The target was the DUF6932 family protein from Dolichospermum circinale.

Target sequence: MIFTFNQNGNLLPGIHLTNWEEIEEYLAYNKRRKNLLSGLKQGCEILKQCGCHRIYIGGSFVTTKRLPNDFDVCWEDDEVDFKLLKELDPVLHPSSRRSAQKNKYGWEFSIANNTFEDPFTTCLEFFQQDRNGNIKGIVVVDL

Starting binder sequence: SALEELEEQMGSKEAAEAFLQEFLGALAYAENKDPNATPASLNLTLEEIESEVRHFLIVLKQQGIDIKDPNVLKKYVEYTQ

Backbone model:
């Protein structure tokens, strides 16, 4: 895909299918972004080993911001072996704090269909909104 | 390469090198919010410089911005803040 950003620097609304090669070529164009991508790929590799098939990437990494600050990923848990996940990396297990995830990987990892901030909004839905509640785009990667 | 494309667009190696220094200066200012920041403060390898220039050229093409626009670097910095 070609990443298309609006005047506010957000992806156009929707969940845009991409892959690691496109992300690396078009989004990881500087040292800050390459470091973020490295942390993301490390966390995603562990999730994949545990049965995760799909992740969604939001936050300032998937915007026009040259030096991103907020880094959110959520993942589909329906085929994940949580016992194995806790064994391989308890930081990625849902019982851990997202601040620990950010410290280790540079990213906050959440379960896509879990509620976020309120009982009516999933993490996946929340990542598709900006601070003002306006709709923005995110990307999805099959693992 | 992105630096070769910059040289073609600027019309000479000297013009491309001068523009590159202005470009890196603009990035250094944006990162440090310091008008005295220099390209050296970025601590970039040649490969990293090429990658930054490549992204800049992609943005210009996608946004329809002329590299000869006297405000091109200001527009790029604002677009990427």

All structures and binding changes here were computed from modelled interfaces, and none was measured.

## Variant 1

L27F+R54F+I58V changed binder residues that touched target Arg66, Glu25 and Tyr26, respectively. Predicted binding deteriorated sharply against the starting design, the first reference. Phe27 still met Arg66 and Phe54 lay against Glu25 and Tyr26, but Arg54's salt bridge and hydrogen bond were gone, and the shorter Val58 lost contact. Either loss could have contributed.

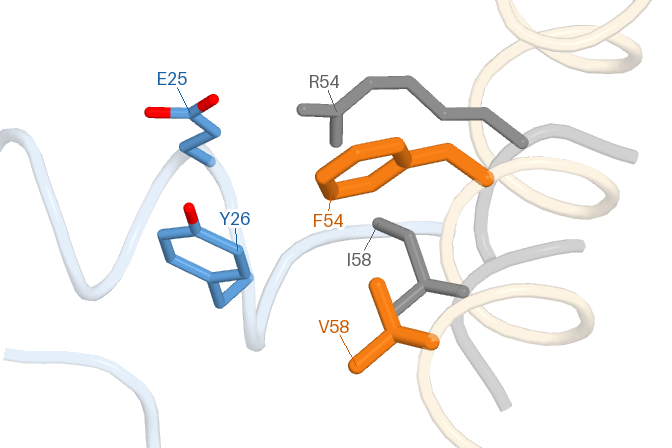
R54F and I58V near target Glu25 and Tyr26, with old side chains gray, new ones orange and target residues blue. In every panel, a dashed line is a polar contact in that particular model; some don't hold up in repeat predictions, and the text doesn't count them.

## Variant 2

E31R+Y79F replaced the binder's Glu31, salt-bridged to target Arg66, and Tyr79, which rested on target Thr64. The prediction: a much worse binder. The model could not place it reliably, so its contacts were unknown. Repulsion between the new arginine and Arg66 was a plausible cause.

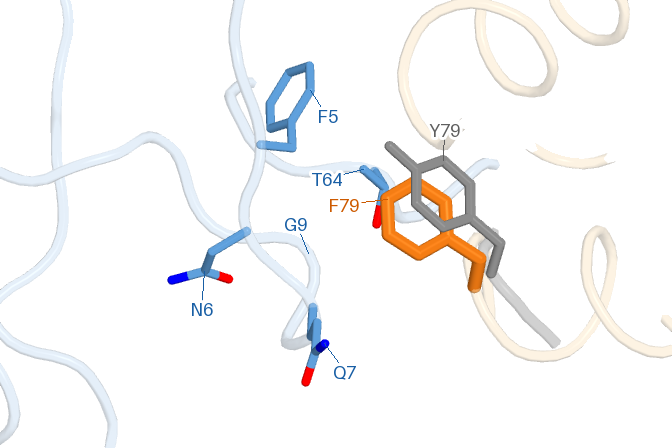
Y79F with target Phe5, Asn6, Gln7, Gly9 and Thr64.

## Variant 3

Next came S51G+T80V. Binder Ser51 had hydrogen-bonded to target Tyr29's backbone, and Thr80 had paired backbones with target Arg66. The mutations helped predicted binding, and this became the reference. Gly51 only grazed Tyr29, while Val80 kept the backbone bond and packing at Arg66. The contacts did not explain the gain.

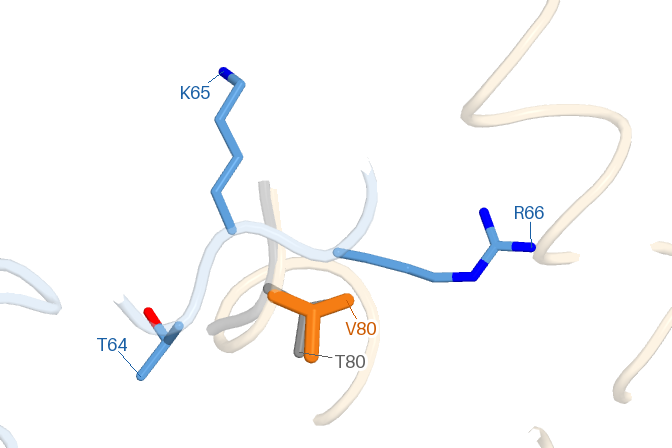
T80V with target Thr64, Lys65 and Arg66.

## Variant 4

E48Q+E52L removed two acids from the binder's third helix: Glu48 touched target Lys31, and Glu52 touched Asn30 and salt-bridged Arg66. The variant looked like a far worse binder in the model, with no dependable pose. Losing negative charge opposite this basic patch probably hurt.

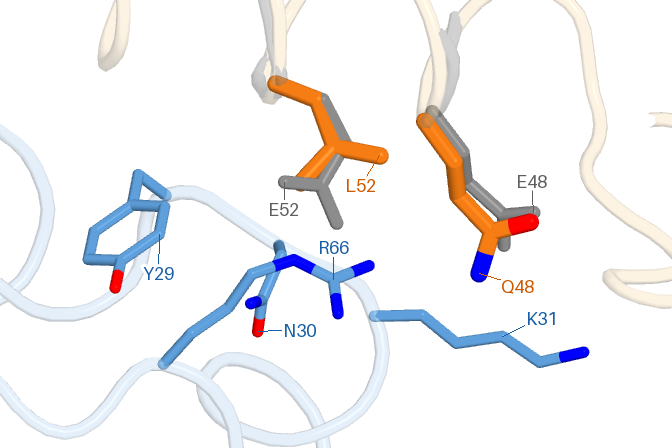
E52L and E48Q, overlaid on the earlier pose, with target Tyr29, Asn30, Lys31 and Arg66.

## Variant 5

L27F+R54Q revisited binder Leu27, against target Arg66, and Arg54, bonded to target Glu25. Its predicted binding fell far below the reference's. Phe27 kept the contact, but Gln54 held nothing steadily. Both replacements of Arg54 had lost its bonds to Glu25, suggesting they mattered, although both came with L27F.

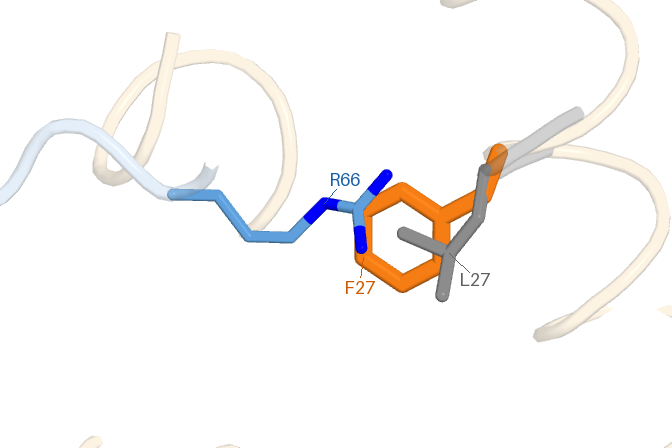
L27F beside target Arg66.

## Variant 6

M10L+H55F+I65L altered binder His55, which lay on target Tyr29, and two residues without steady target contacts. The set strengthened predicted binding and became the reference. Phe55 reached target Phe5 and Thr64 as well as Tyr29, and binder Glu52 gained a hydrogen bond to Asn30. The nonpolar ring likely suited this aromatic patch, though the two leucines, still off the interface, were not tested separately.

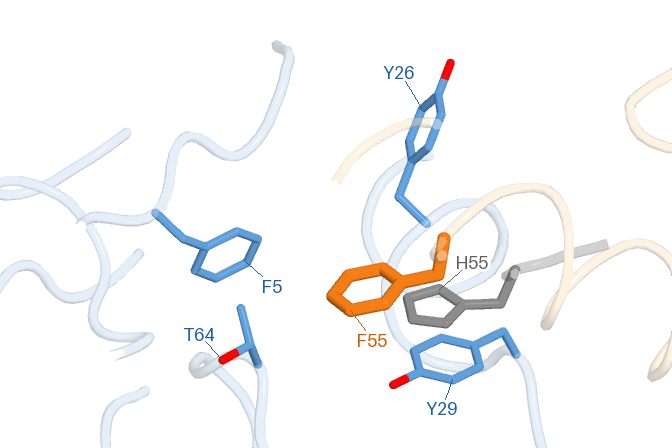
H55F among target Phe5, Tyr26, Tyr29 and Thr64.

## Variant 7

L44P+Y79F changed binder Leu44, a loop residue with no stable contact, and Tyr79, which by now touched target Gln7, Gly9 and Thr64 and hydrogen-bonded to Asn6's backbone. Predicted binding improved, making this the reference. Phe79 kept the packing without the bond. Pro44 just brushed target Lys31, but binder Thr38, Ser41 and Leu42 gained hydrogen bonds to Arg32, Arg66 and Lys31, respectively, perhaps because proline stiffened the loop. Y79F's presence here pointed to E31R as variant 2's problem.

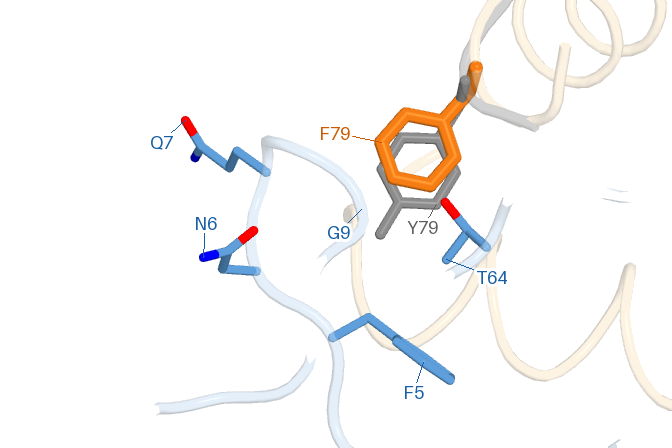
Y79F with target Phe5, Asn6, Gln7, Gly9 and Thr64.

## Variant 8

L42G+E47D+F79P involved binder Leu42's backbone bond to target Lys31, Glu47's salt bridge to Lys34 and Phe79's packing around Gln7. The prediction: a far weaker binder. All three positions lost contact, and binder Glu31's bridge to Arg66 went too. Aspartate may have been too short, glycine too flexible and proline disruptive to the last helix.

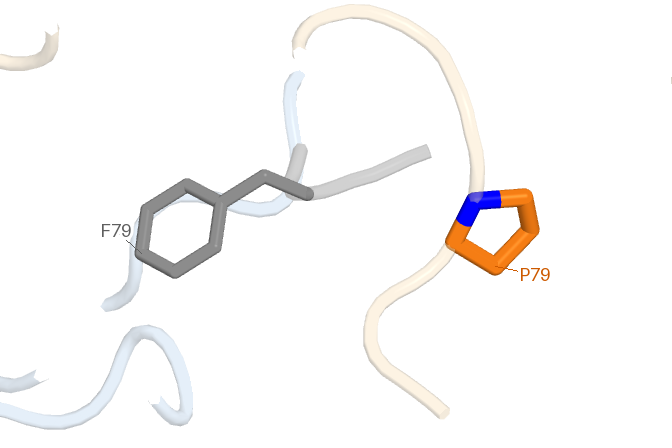
F79P, with the old binder overlaid on the new pose and no target residue near enough to draw.

## Variant 9

Then came L27R+Q62L. Binder Leu27 had rested on target Arg66, and Gln62 had hydrogen-bonded to the backbone of target Phe3 and Phe5. The pair hurt predicted binding badly. Arg27 put positive charge beside Arg66, Leu62 kept only packing on Thr4, and several binder loop bonds vanished. Repulsion and lost hydrogen bonding were both likely costs.

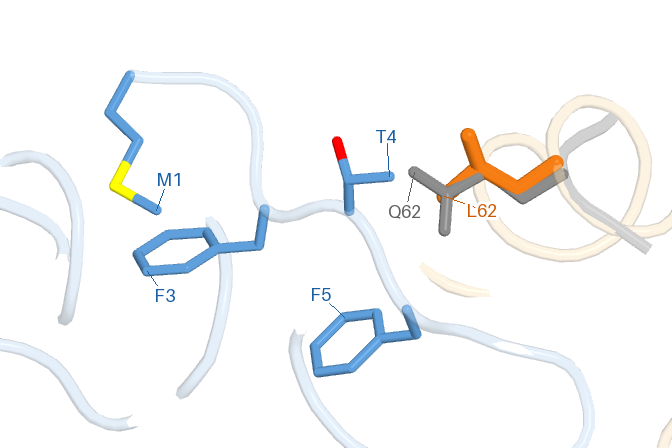
Q62L with target Met1, Phe3, Thr4 and Phe5.

## Variant 10

E31A+E47D+Q62M changed the binder residues bonded to target Arg66, Lys34 and the Phe3 and Phe5 backbone. The variant looked much worse than the reference in the model. Ala31 hardly reached the target, Asp47 again missed Lys34, and Met62 touched Thr4 and Phe5 without hydrogen bonding. Nonpolar contact apparently could not replace these polar links.

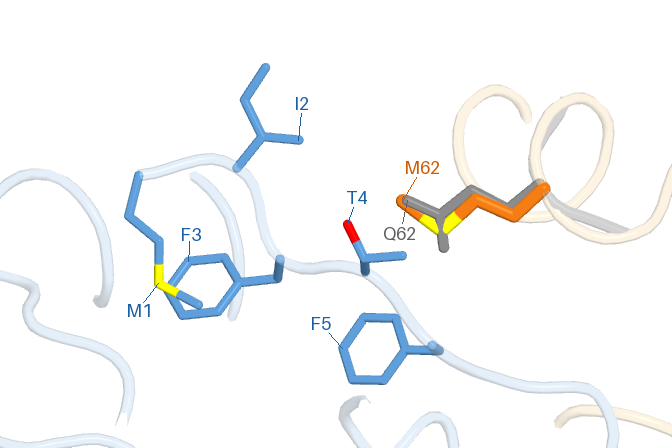
Q62M with target residues Met1 through Phe5.

## Variant 11

N43E+I58M replaced binder Asn43, backbone-bonded to target Lys31, and Ile58, which sat on target Met1 and Tyr26. Its predicted binding roughly matched the reference, which was retained. Glu43 kept the bond, which needed no particular side chain. Met58 shifted to target Phe5, perhaps an even trade, and losing the bonds from binder Ser41 and Leu42 brought no evident net cost.

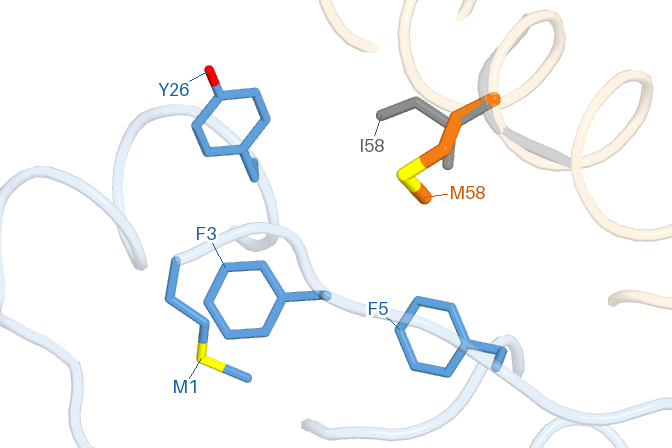
I58M with target Met1, Phe3, Phe5 and Tyr26.

## Variant 12

F55M+Q62H+V80Y altered binder Phe55 in the aromatic patch, Gln62 at the target's N-terminal backbone, and Val80, paired with target Arg66. The set greatly weakened predicted binding. Met55 kept the same partners, but His62 bonded to Asn6 instead of Phe3 and Phe5, and Tyr80 lost Arg66 while still touching Thr64. The two bulkier rings may have displaced these backbone anchors.

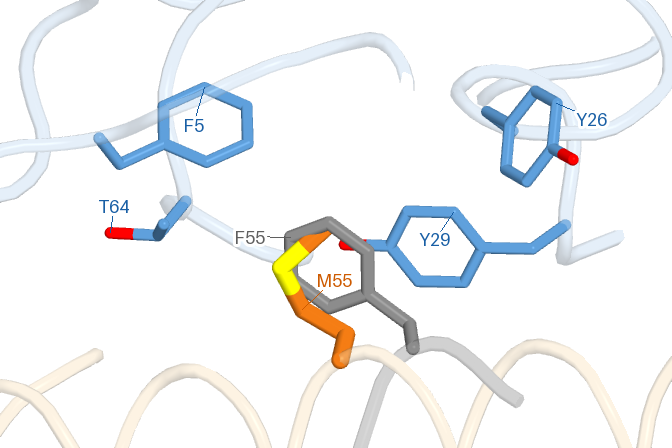
F55M among target Phe5, Tyr26, Tyr29 and Thr64.

## Variant 13

G51Y+E52W+Q63V changed binder Gly51, near target Tyr29, Glu52, bonded to Asn30 and Arg66, and Gln63, bonded to the Phe5 and Asn6 backbone. Predicted binding deteriorated severely. Both new rings lay against Tyr29, and Val63 moved to Gln7, but the old bonds disappeared, along with binder Glu47's bridge to Lys34. As in variant 4, losing Glu52's charge was a likely contributor.

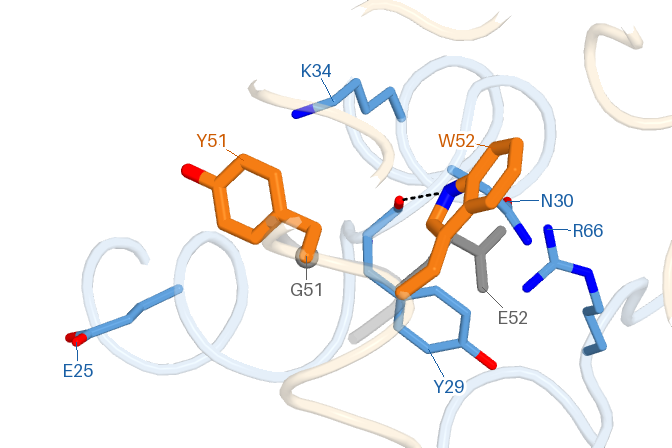
E52W and G51Y with target Glu25, Tyr29, Asn30, Lys34 and Arg66.

## Variant 14

E31D+A37L shortened the binder acid bridging target Arg66 and enlarged a loop residue that skimmed target Leu67. The prediction: essentially unchanged binding, so the reference stayed. Asp31 preserved the bridge and Leu37 settled against Leu67, while binder Thr38 and Ser41 lost their hydrogen bonds. Charge seemed to matter more than length at position 31.

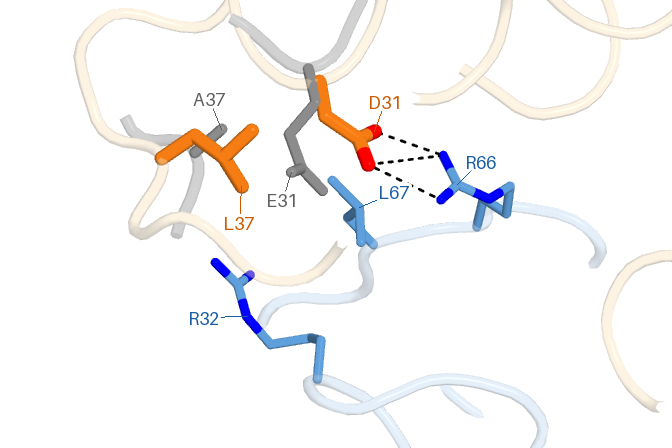
E31D and A37L with target Arg32, Arg66 and Leu67.

## Variant 15

Next came E48T+G51M+I58F. Binder Glu48 had salt-bridged target Lys31, Gly51 had grazed Tyr29, and Ile58 had touched Met1 and Tyr26. The mutations hurt predicted binding. Met51 reached Tyr29 and Lys34, and Phe58 met Ile2, Phe5 and Tyr26, but Thr48 lost the bridge and the binder loop released Lys31. The added packing apparently did not make up for this.

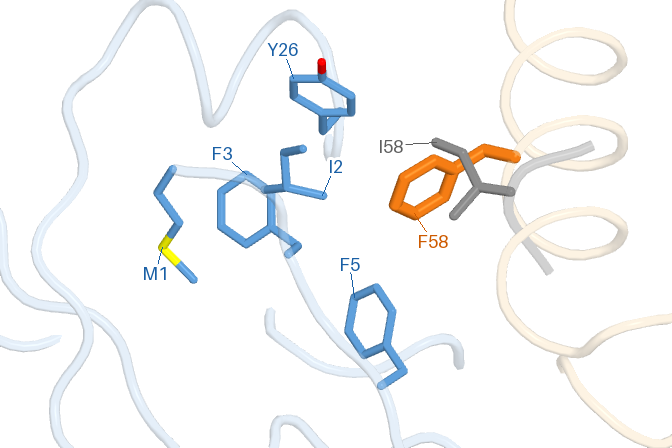
I58F with target Met1, Ile2, Phe3, Phe5 and Tyr26.

## Variant 16

E31K+A40V replaced binder Glu31, bridged to target Arg66, and Ala40, which sat on target Asn30. The variant looked like a worse binder in the model. Neither new residue held a contact, and the binder loop lost bonds to Lys31 and Arg66. Charge reversal was again the likely cause, though it was not isolated.

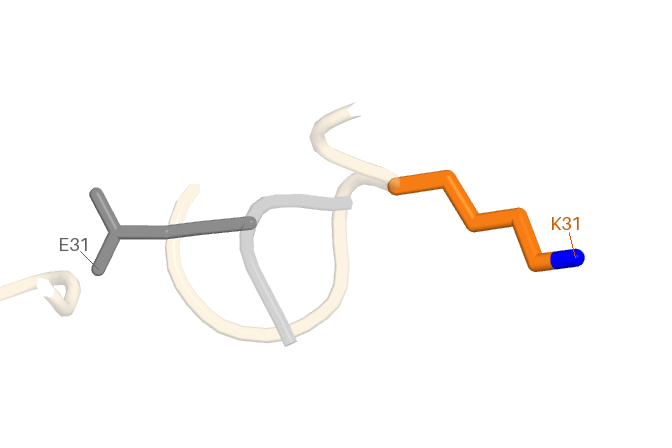
E31K, with the old binder overlaid on the new pose and no target residue near enough to draw.

## The final design

Variant 7 was the best overall, carrying M10L+L44P+S51G+H55F+I65L+Y79F+T80V. It was predicted to bind far better than the starting design, with a confidently modelled interface.

Final sequence: SALEELEEQLGSKEAAEAFLQEFLGALAYAENKDPNATPASLNPTLEEIEGEVRFFLIVLKQQGLDIKDPNVLKKYVEFVQ

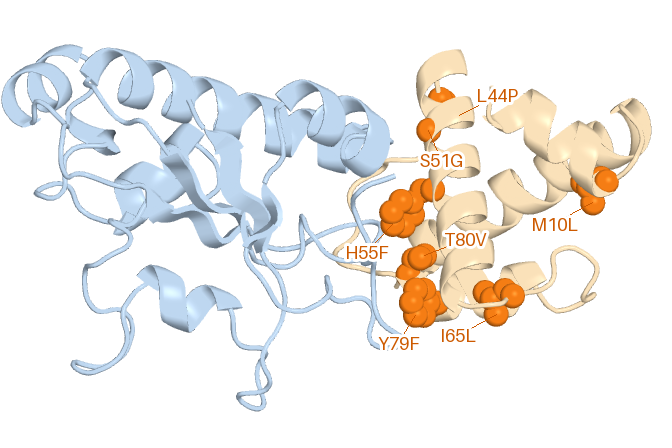
The final complex, with the target pale blue, the binder pale orange and side chains differing from the start as orange spheres.

## What the predictions favored

Since mutations always came in groups, each preference was an inference. The predictions favored acids facing the target's basic patch: binder Glu31 (or aspartate) and Glu52 at Arg66, Glu48 at Lys31, and the longer glutamate at 47 for Lys34. Nonpolar side chains suited the neighboring surface: binder Phe55 against target Phe5, Tyr29 and Thr64, isoleucine or methionine at 58, and Phe79 near Gln7 and Gly9.

The target's exposed backbone was best served by binder Gln62 and Gln63 along Phe3 to Asn6, Arg54 at Glu25, and the backbone of Val80 at Arg66. The best design also had glycine at 51 and proline at 44, though some of its loop hydrogen bonds appeared expendable.

The predictions argued against positive charge at binder positions 27 and 31, proline at 79, bulky residues at 51 and 80, and trading salt bridges or glutamine hydrogen bonds for more hydrophobic contact.